The starting design is an 81-residue minibinder that lays one of its strands alongside a strand of its target, a universal stress protein from Nitrososphaerota.

Target sequence: MKQKTSPKILVAIDESEYSRRAFQYACMIALNKELPLQIVNVIEEHATVGRSILRELENSSKQILHKYQARAKLLGVASVSTVQSKGNPAEEILKIANIKNIDTVVVGSRGRYTTSKDILLGSNSYKLVHYSKCTVIVVR

Starting design: QRRRSGFRFALTRTRRGYHGFLVFTDEDGVPILIAFPGARSLREIREKLESLANSSDPEMRRYAREAVREVRRLERRERRR

A model of the two together, with the target as the first chain:
């Protein structure tokens, strides 16, 4: 039994302003390639966070995912799914990218360029760029 | 013809193939980095770049096309070895 599903475009979003640009790029890629879009939000675990705070984070994550999913559909992306995950952002995104059928991962970055020849990446972006099995696009 | 600062395409040979990077600034002034990790061949990188050359963003199209030309040049060099 050899059933192959179409690869997806994966975009990681959070509450930062950088997510808007990353999201726009992911939608452009999904539309251009006629591929499904998957939107992921990773809730960072913290050992001291109580259950009521974690529930608030989960609810906030659901609201953000629903907002971006609705916007992707409005832009014309035909198939849009969401994933909420918990853990280290780079590790969780790599699990999805390297295990599932992902064509391209799109993320935002707060990093800055120090020179025209050098690009400084945040720790999460650095891991994705070096350890992903698929194409990675970093958007500032 | 003006040269654009910030554009760069780089390839590093790895044990299993190649690791590629494309860096540019899009039409809105947004810095973009595209990595092609774990590619097994220059052909694989070229095909991924050709797909990006169909982008609706004119700067991505332009720089992906330039990177395709560089990869083709490297492919020819490998055949002559």
């Amino acid at each position: 039994m050899k059933q192959k599903t179409s690869p997806k475009i994966l975009v990681a979003i959070d509450e930062s302003e950088y997510s808007r640009r990353a999201f726009q790029y992911a939608c452009m890629i999904a539309l251009n390639k006629e591929l499904p879009l998957q939107i992921v939000n990773v809730i960072e675990e913290h050992a001291t966070v109580g259950r009521s705070i974690l529930r608030e984070l989960e609810n906030s994550s659901k609201q953000i995912l629903h907002k971006y999913q609705a916007r992707a559909k409005l832009l014309g992306v035909a198939s849009v799914s969401t994933v909420q995950s918990k853990g280290n952002p780079a590790e969780e995104i790599l699990k999805i990218a390297n295990i599932k059928n992902i064509d391209t991962v799109v993320v935002g970055s707060r990093g800055r360029y120090t020179t025209s020849k050098d690009i400084l990446l945040g720790s999460n972006s650095y891991k994705l760029v070096h350890y992903s099995k698929c194409t990675v696009i970093v958007v500032r | 013809q003006r040269r654009r600062s910030g554009f760069r395409f780089a390839l590093t040979r790895t044990r299993r193939g190649y690791h590629g990077f494309l860096v540019f600034t899009d039409e809105d002034g947004v810095p973009i980095l595209i990595a092609f990790p774990g590619a097994r061949s220059l052909r694989e990188i070229r095909e991924k770049l050709e797909s990006l050359a169909n982008s609706s963003d004119p700067e991505m199209r332009r720089y992906a096309r330039e990177a395709v030309r560089e990869v083709r040049r490297l492919e020819r060099r490998e055949r002559r070895r």

Binder Pro31, Leu33 and Ala35 form backbone hydrogen bonds with target Arg140, Val138 and Val136, respectively. Beside this pairing, binder Asp26, Ser51, Asp57 and Met60 meet the target helix carrying Tyr25, Met28 and Lys33. All structures and outcomes here come from computation, not experiment. Each round edits the binder's parent sequence, meaning the best design so far.

Q: Round 1 is F21R/P37V/D57Y. The original residues rest against target Val129, Ser132 and Met28, respectively. Does complementarity improve?

A: No, predicted binding worsens greatly. The binder shifts, and although Tyr57 meets target Tyr25 and Met28, Arg21 finds no stable partner and Val37 only grazes target Thr135. Losing the hydrophobic cover on target Val129 may contribute.

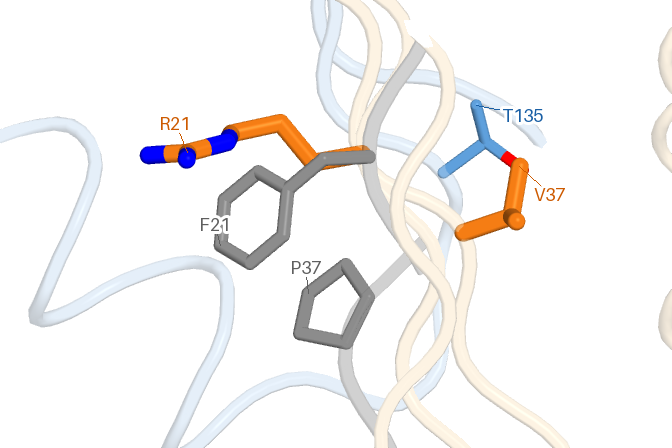
P37V/F21R with the old binder overlaid on the new pose, showing old side chains in gray, new ones in orange and target Thr135 in blue. These views use one predicted model apiece and draw its polar contacts as dashes; only those that persist from model to model count as bonds in the text.

Q: Round 2, L33W/I34L/A35V, alters the pairing strand, where Leu33 touches target Ile119 and Val138, Ile34 target Ile137, and Ala35 target Val129. Does it make a better binder?

A: No, a far worse one is predicted. No reliable binding arrangement emerges, perhaps because the added bulk keeps the strands apart.

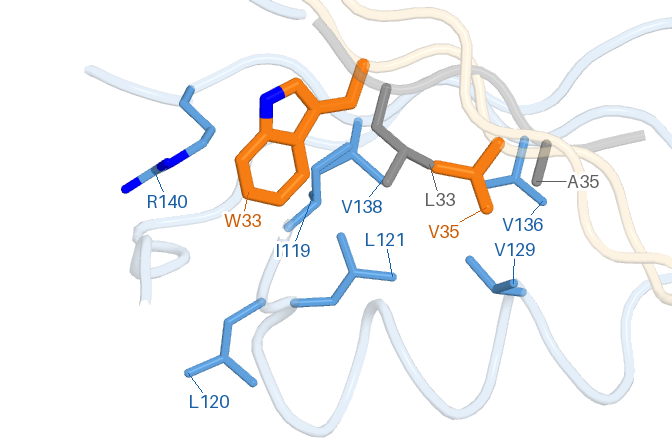
L33W/A35V amid target Ile119, Val129, Val136 and Val138.

Q: Round 3 is D26E/A35K/D57K. Asp26 hydrogen-bonds to target Tyr25, while Ala35 and Asp57 touch target Val129 and Met28. Which direction does binding move?

A: Steeply downward in the prediction, with the binder's placement uncertain. A long, charged lysine in alanine's nonpolar spot is a plausible cause.

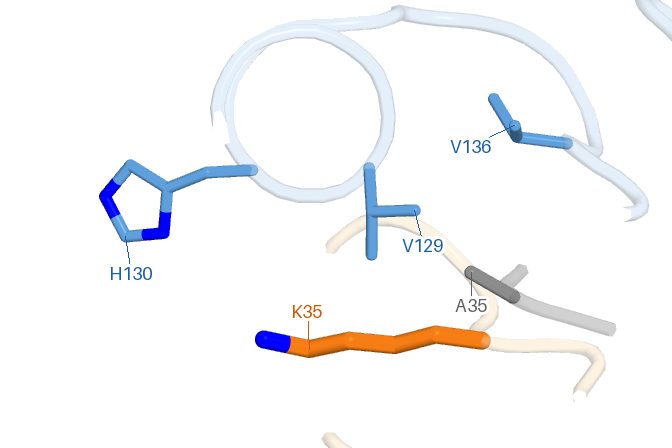
A35K beside target Val129, His130 and Val136.

Q: Round 4 is F21M/P37L/N54Y. Phe21 and Pro37 lie against target Val129 and Ser132, and Asn54 brushes target Asn32. True or false: the variant binds less tightly than the parent sequence.

A: True, it is predicted to bind far less tightly. It cannot be placed with confidence, so contacts offer no explanation, though both phenylalanine and proline give way to more flexible residues.

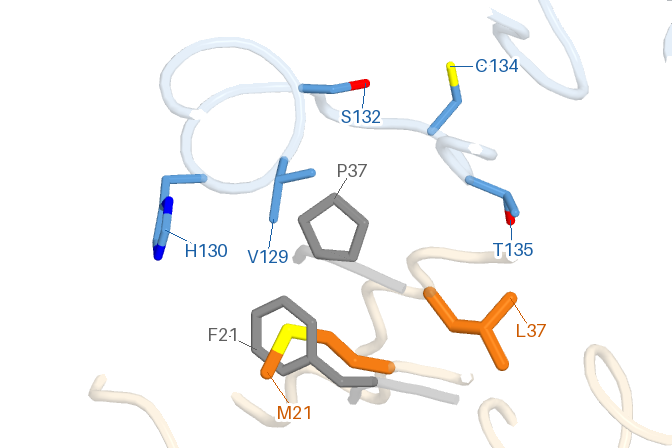
P37L/F21M overlaid on the earlier pose, near target Val129 and Ser132.

Q: Round 5 is R8F/H19R/I32W. Arg8 hydrogen-bonds to the backbone of target Lys117, His19 skims target Val129 and His130, and Ile32 contacts target Tyr25 and Val139. Does the variant outperform the parent sequence?

A: No, its computed binding falls far short. Trp32 adds target Ile137, but Phe8 has no lasting contact, Asp26 loses its hydrogen bond to target Tyr25, and Met60 leaves target Met28. The large indole may disturb the fit against the target helix.

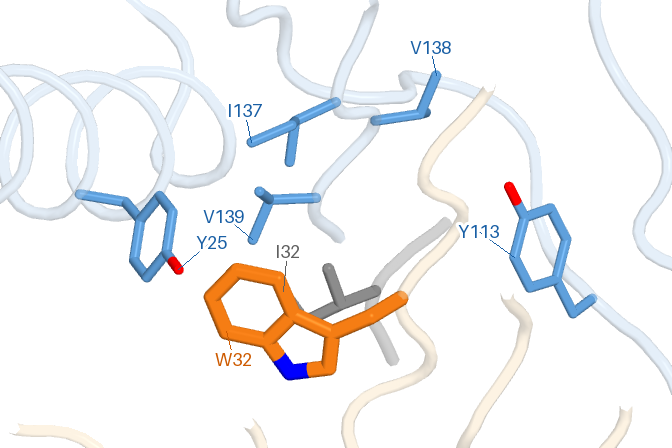
I32W among target Tyr25, Ile137 and Val139.

Q: Round 6, R8Q/I32V/I34V, replaces the arginine bonded to target Lys117 and the isoleucines on target Tyr25, Val139 and Ile137. What does this do to binding?

A: It leaves predicted binding about the same, and the starting design remains the parent sequence. Gln8 loses the bond, while Val32 keeps target Tyr25 and Val34 keeps target Ile137. Valine, branched and nonpolar like isoleucine, probably preserves the strand's shape.

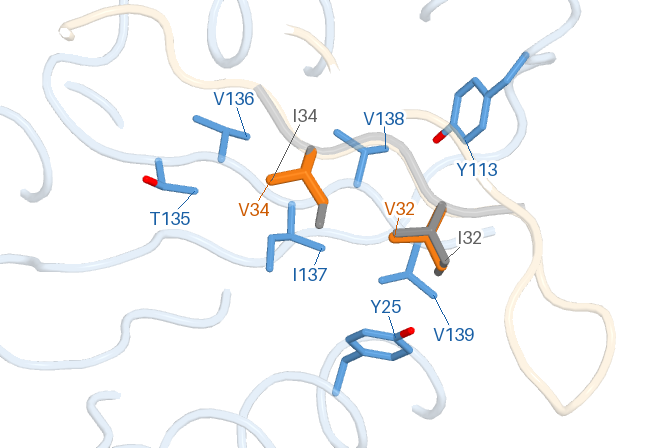
I32V/I34V facing target Tyr25, Ile137 and Val139.

Q: Round 7, D28S/G38N/L52F, changes residues with no consistent target contact. Does the fit at the interface improve?

A: Yes, modelled binding improves, and these edits carry forward. Asn38 hydrogen-bonds to the backbone of target Ser132, and Phe52 reaches target Thr135 and Ile137, while Ser28 makes no regular contact. Either new interaction could help by extending the interface around the intact strand pairing.

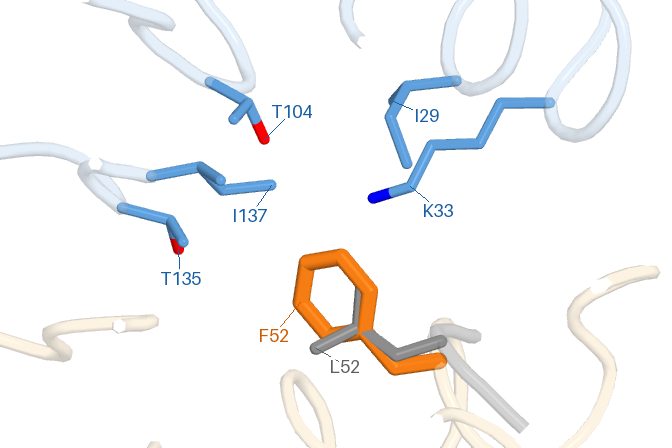
L52F with target Ile29, Lys33, Thr135 and Ile137.

Q: Round 8 is V23P alone, in the binder's second strand, where Val23 touches target Ile119. Does it make a better binder?

A: Yes, it is predicted to, and Pro23 joins the parent sequence. Proline has no persistent target contact itself, but Asp26 gains packing against target Tyr25 and Pro37 against target His130, while Leu33 loses its packing on target Val138. The benefit seems indirect, and the contacts do not clearly explain it.

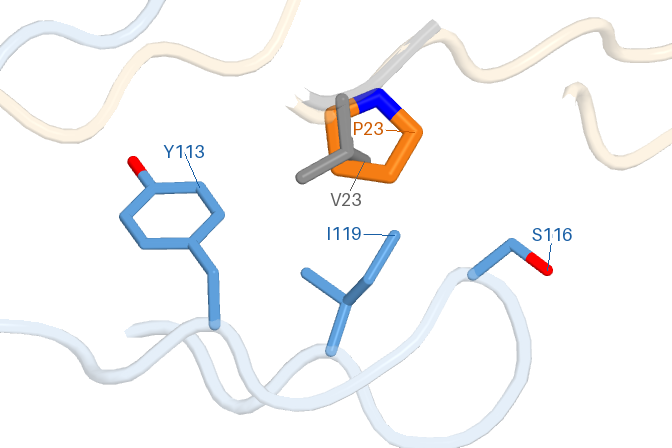
V23P near target Tyr113, Ser116 and Ile119.

Q: Round 9 is R8G/E47R/M60L. Arg8 by now has no steady partner, nor has Glu47, while Met60 lies across target Tyr25, Met28 and Ile29. Which way does binding move?

A: Upward in the prediction, so these edits are kept. Of the new residues only Leu60 touches the target, at Tyr25, but Ser55 and Ser56 now hydrogen-bond to target Asn32, and Asp57 to target Tyr25. The shorter leucine may let that loop settle against the helix, although its effect is not isolated.

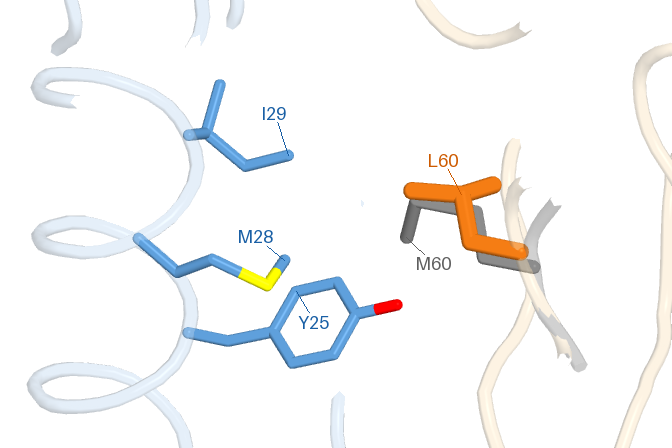
M60L beside target Tyr25, Met28 and Ile29.

Q: Round 10 is F21R/L33A/F52Q. Phe21 covers target Val129, Leu33 pairs with target Val138, and Phe52 nestles among target Ile29, Lys33, Thr135 and Ile137. True or false: the variant binds less tightly than the parent sequence.

A: True, expected binding is far weaker, and no dependable pose appears. Turning both aromatic residues polar probably strips away important hydrophobic packing.

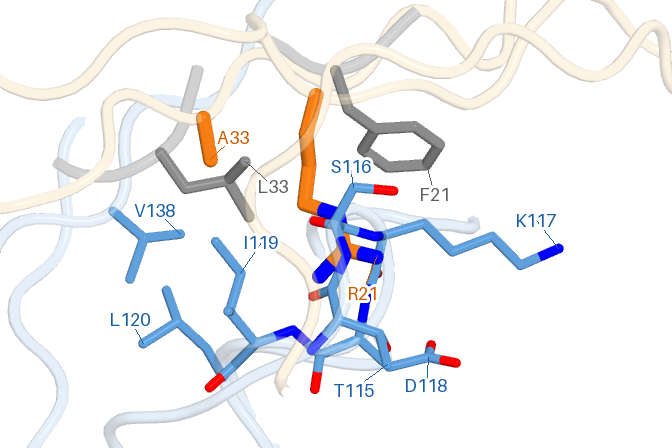
L33A/F21R overlaid on the earlier pose, near target Ile119, Leu120 and Val138.

Q: Round 11 is I32N/A35V/F36Y. Ile32 contacts target Tyr25 and Val139, Ala35 target Val129, and Phe36 target Thr135. Does the variant outperform the parent sequence?

A: No, it is predicted to underperform badly, and its position on the target is unresolved. Asparagine may be too polar for position 32, and valine may crowd position 35.

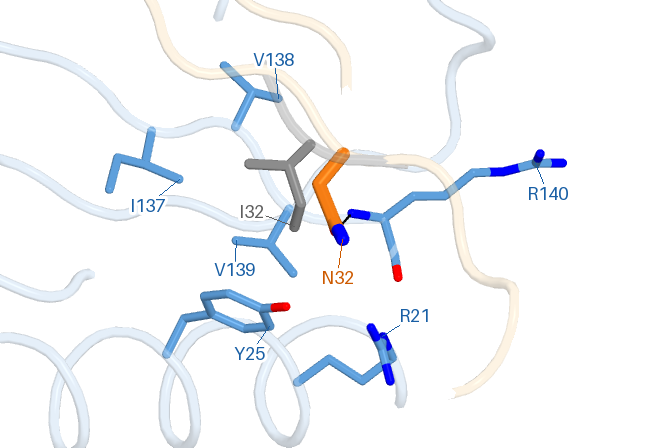
I32N facing target Tyr25 and Val139.

Q: Round 12 is V30D/A35M/K48H. Val30 and Ala35 touch target Arg21 and Val129, and Lys48 skirts target Lys133, Cys134 and Thr135. What happens to binding?

A: Computed binding is severely impaired. Asp30 and His48 make only glancing contacts. Met35 keeps the backbone pairing and adds packing on target Val136, but Pro37 changes partners and Asn38 loses a hydrogen bond to the backbone of target His130. Extra bulk at position 35 may displace the neighbouring loop.

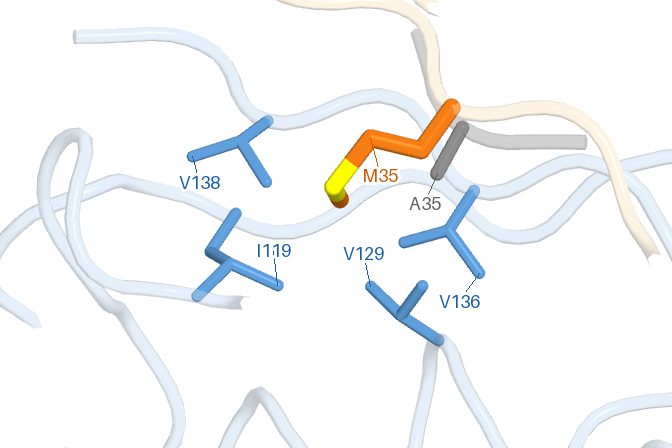
A35M beside target Val129 and Val136.

Q: Round 13 is S51E/F52Y/L60W. Ser51 hydrogen-bonds to target Lys33, Phe52 bridges the target's helix and strand, and Leu60 touches target Tyr25. Does complementarity improve?

A: No, predicted binding worsens. Glu51 forms a salt bridge with target Lys33 and Trp60 adds target Ile137, but Tyr52 retains only that isoleucine, and the loop's bonds to target Asn32 disappear. The larger side chains may compete for space.

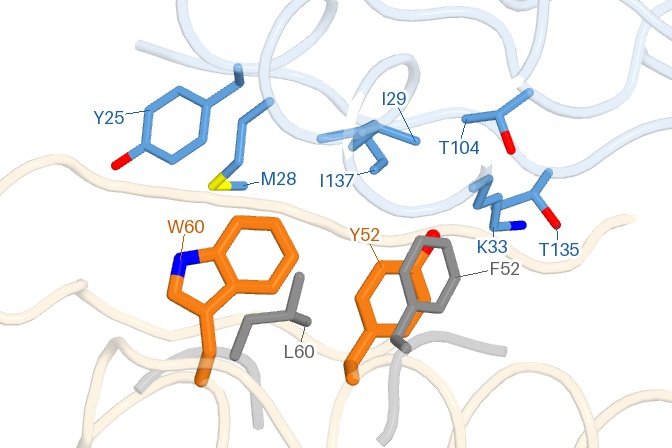
F52Y/L60W among target Tyr25, Ile29, Lys33 and Ile137.

Q: Round 14 is F7Y, at a loop residue with no sustained target contact. Does it make a better binder?

A: No, it is predicted to be much the same and is not kept. Tyr7 merely grazes target Ser116, so its hydroxyl probably adds little.

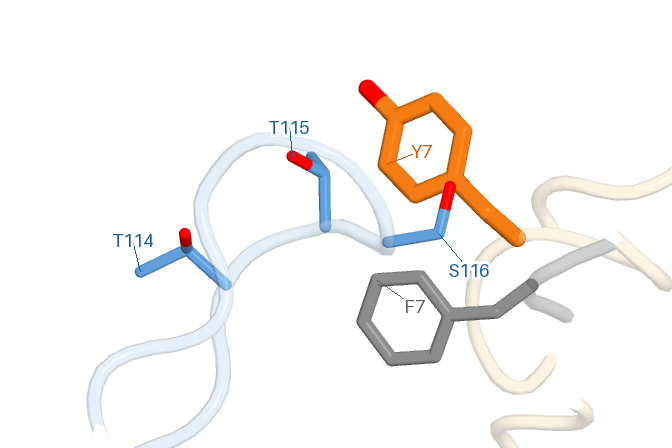
F7Y near target Thr114, Thr115 and Ser116.

Q: Round 15 is F24Y/F52M/L60D. Phe24 brushes target Tyr25, Leu60 rests on it, and Phe52 spans the gap from target Ile29 to Ile137. Which direction does binding move?

A: Sharply downward, as modelled. Tyr24 stays marginal, Met52 disengages, Asp60 hardly reaches the helix, and hydrogen bonds to target Asn32 and Lys33 are lost. Hydrophobic packing at positions 52 and 60 probably supports those polar contacts.

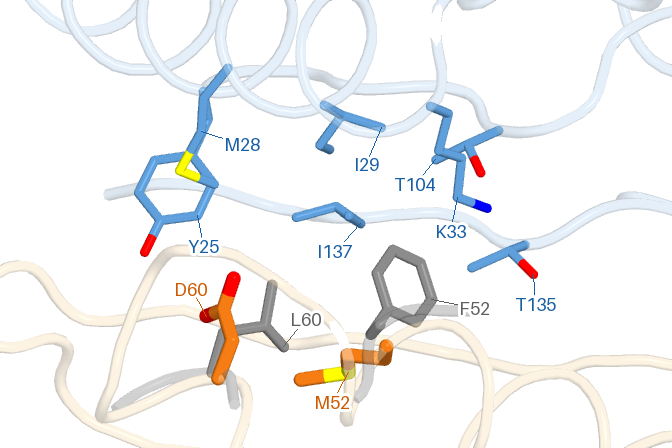
F52M/L60D with target Tyr25, Met28, Ile29 and Ile137.

Q: Round 16 is R4G/T12N/I34V. Of the old residues only Ile34 holds a contact, with target Ile137. True or false: the variant binds less tightly than the parent sequence.

A: False; predicted binding is roughly equal, and the parent sequence stands. Val34 still meets target Ile137, suggesting again that valine suffices here.

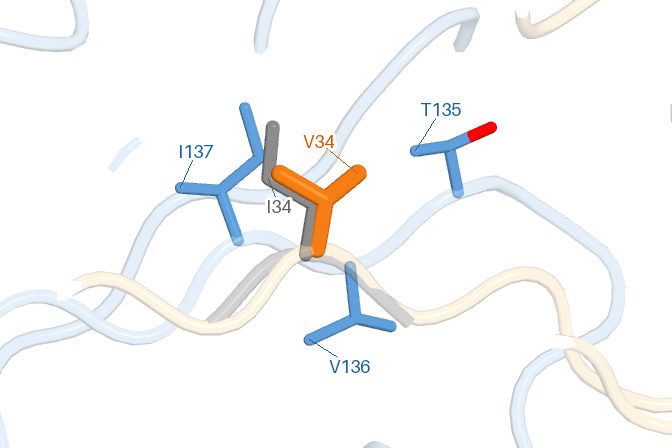
I34V beside target Thr135, Val136 and Ile137.

The best design comes from round 9. It carries R8G/V23P/D28S/G38N/E47R/L52F/M60L and is predicted to bind far better than the start.

Final design: QRRRSGFGFALTRTRRGYHGFLPFTDESGVPILIAFPNARSLREIRRKLESFANSSDPELRRYAREAVREVRRLERRERRR

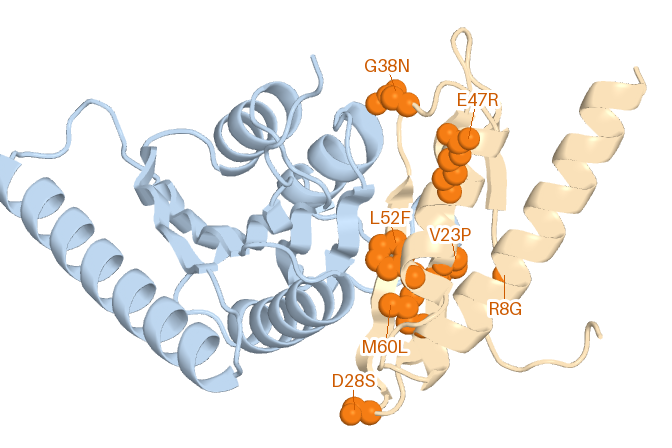
The final complex, with the target pale blue, the binder pale orange and side chains that differ from the start as orange spheres.

The predictions favor a binder whose positions 31, 33 and 35 pair through the backbone with the target's last strand. That stretch does best with isoleucine or valine at 32 and 34 and a small alanine at 35. Every variant enlarging position 35 fares far worse, though always alongside other edits. Nearby, the favored design keeps Phe21 and Pro37 over target Val129, uses Asn38 to bond to the target backbone, and has proline at 23, the only gain traced to a single edit.

Against the target helix, the predictions favor phenylalanine at 52 and leucine at 60, with small polar residues at 51 and 55 to 57 bonding to target Lys33, Asn32 and Tyr25. They discourage combinations that put charge or polarity into the hydrophobic positions, or tryptophan at 32, 33 or 60, even when the larger side chain gains contacts of its own.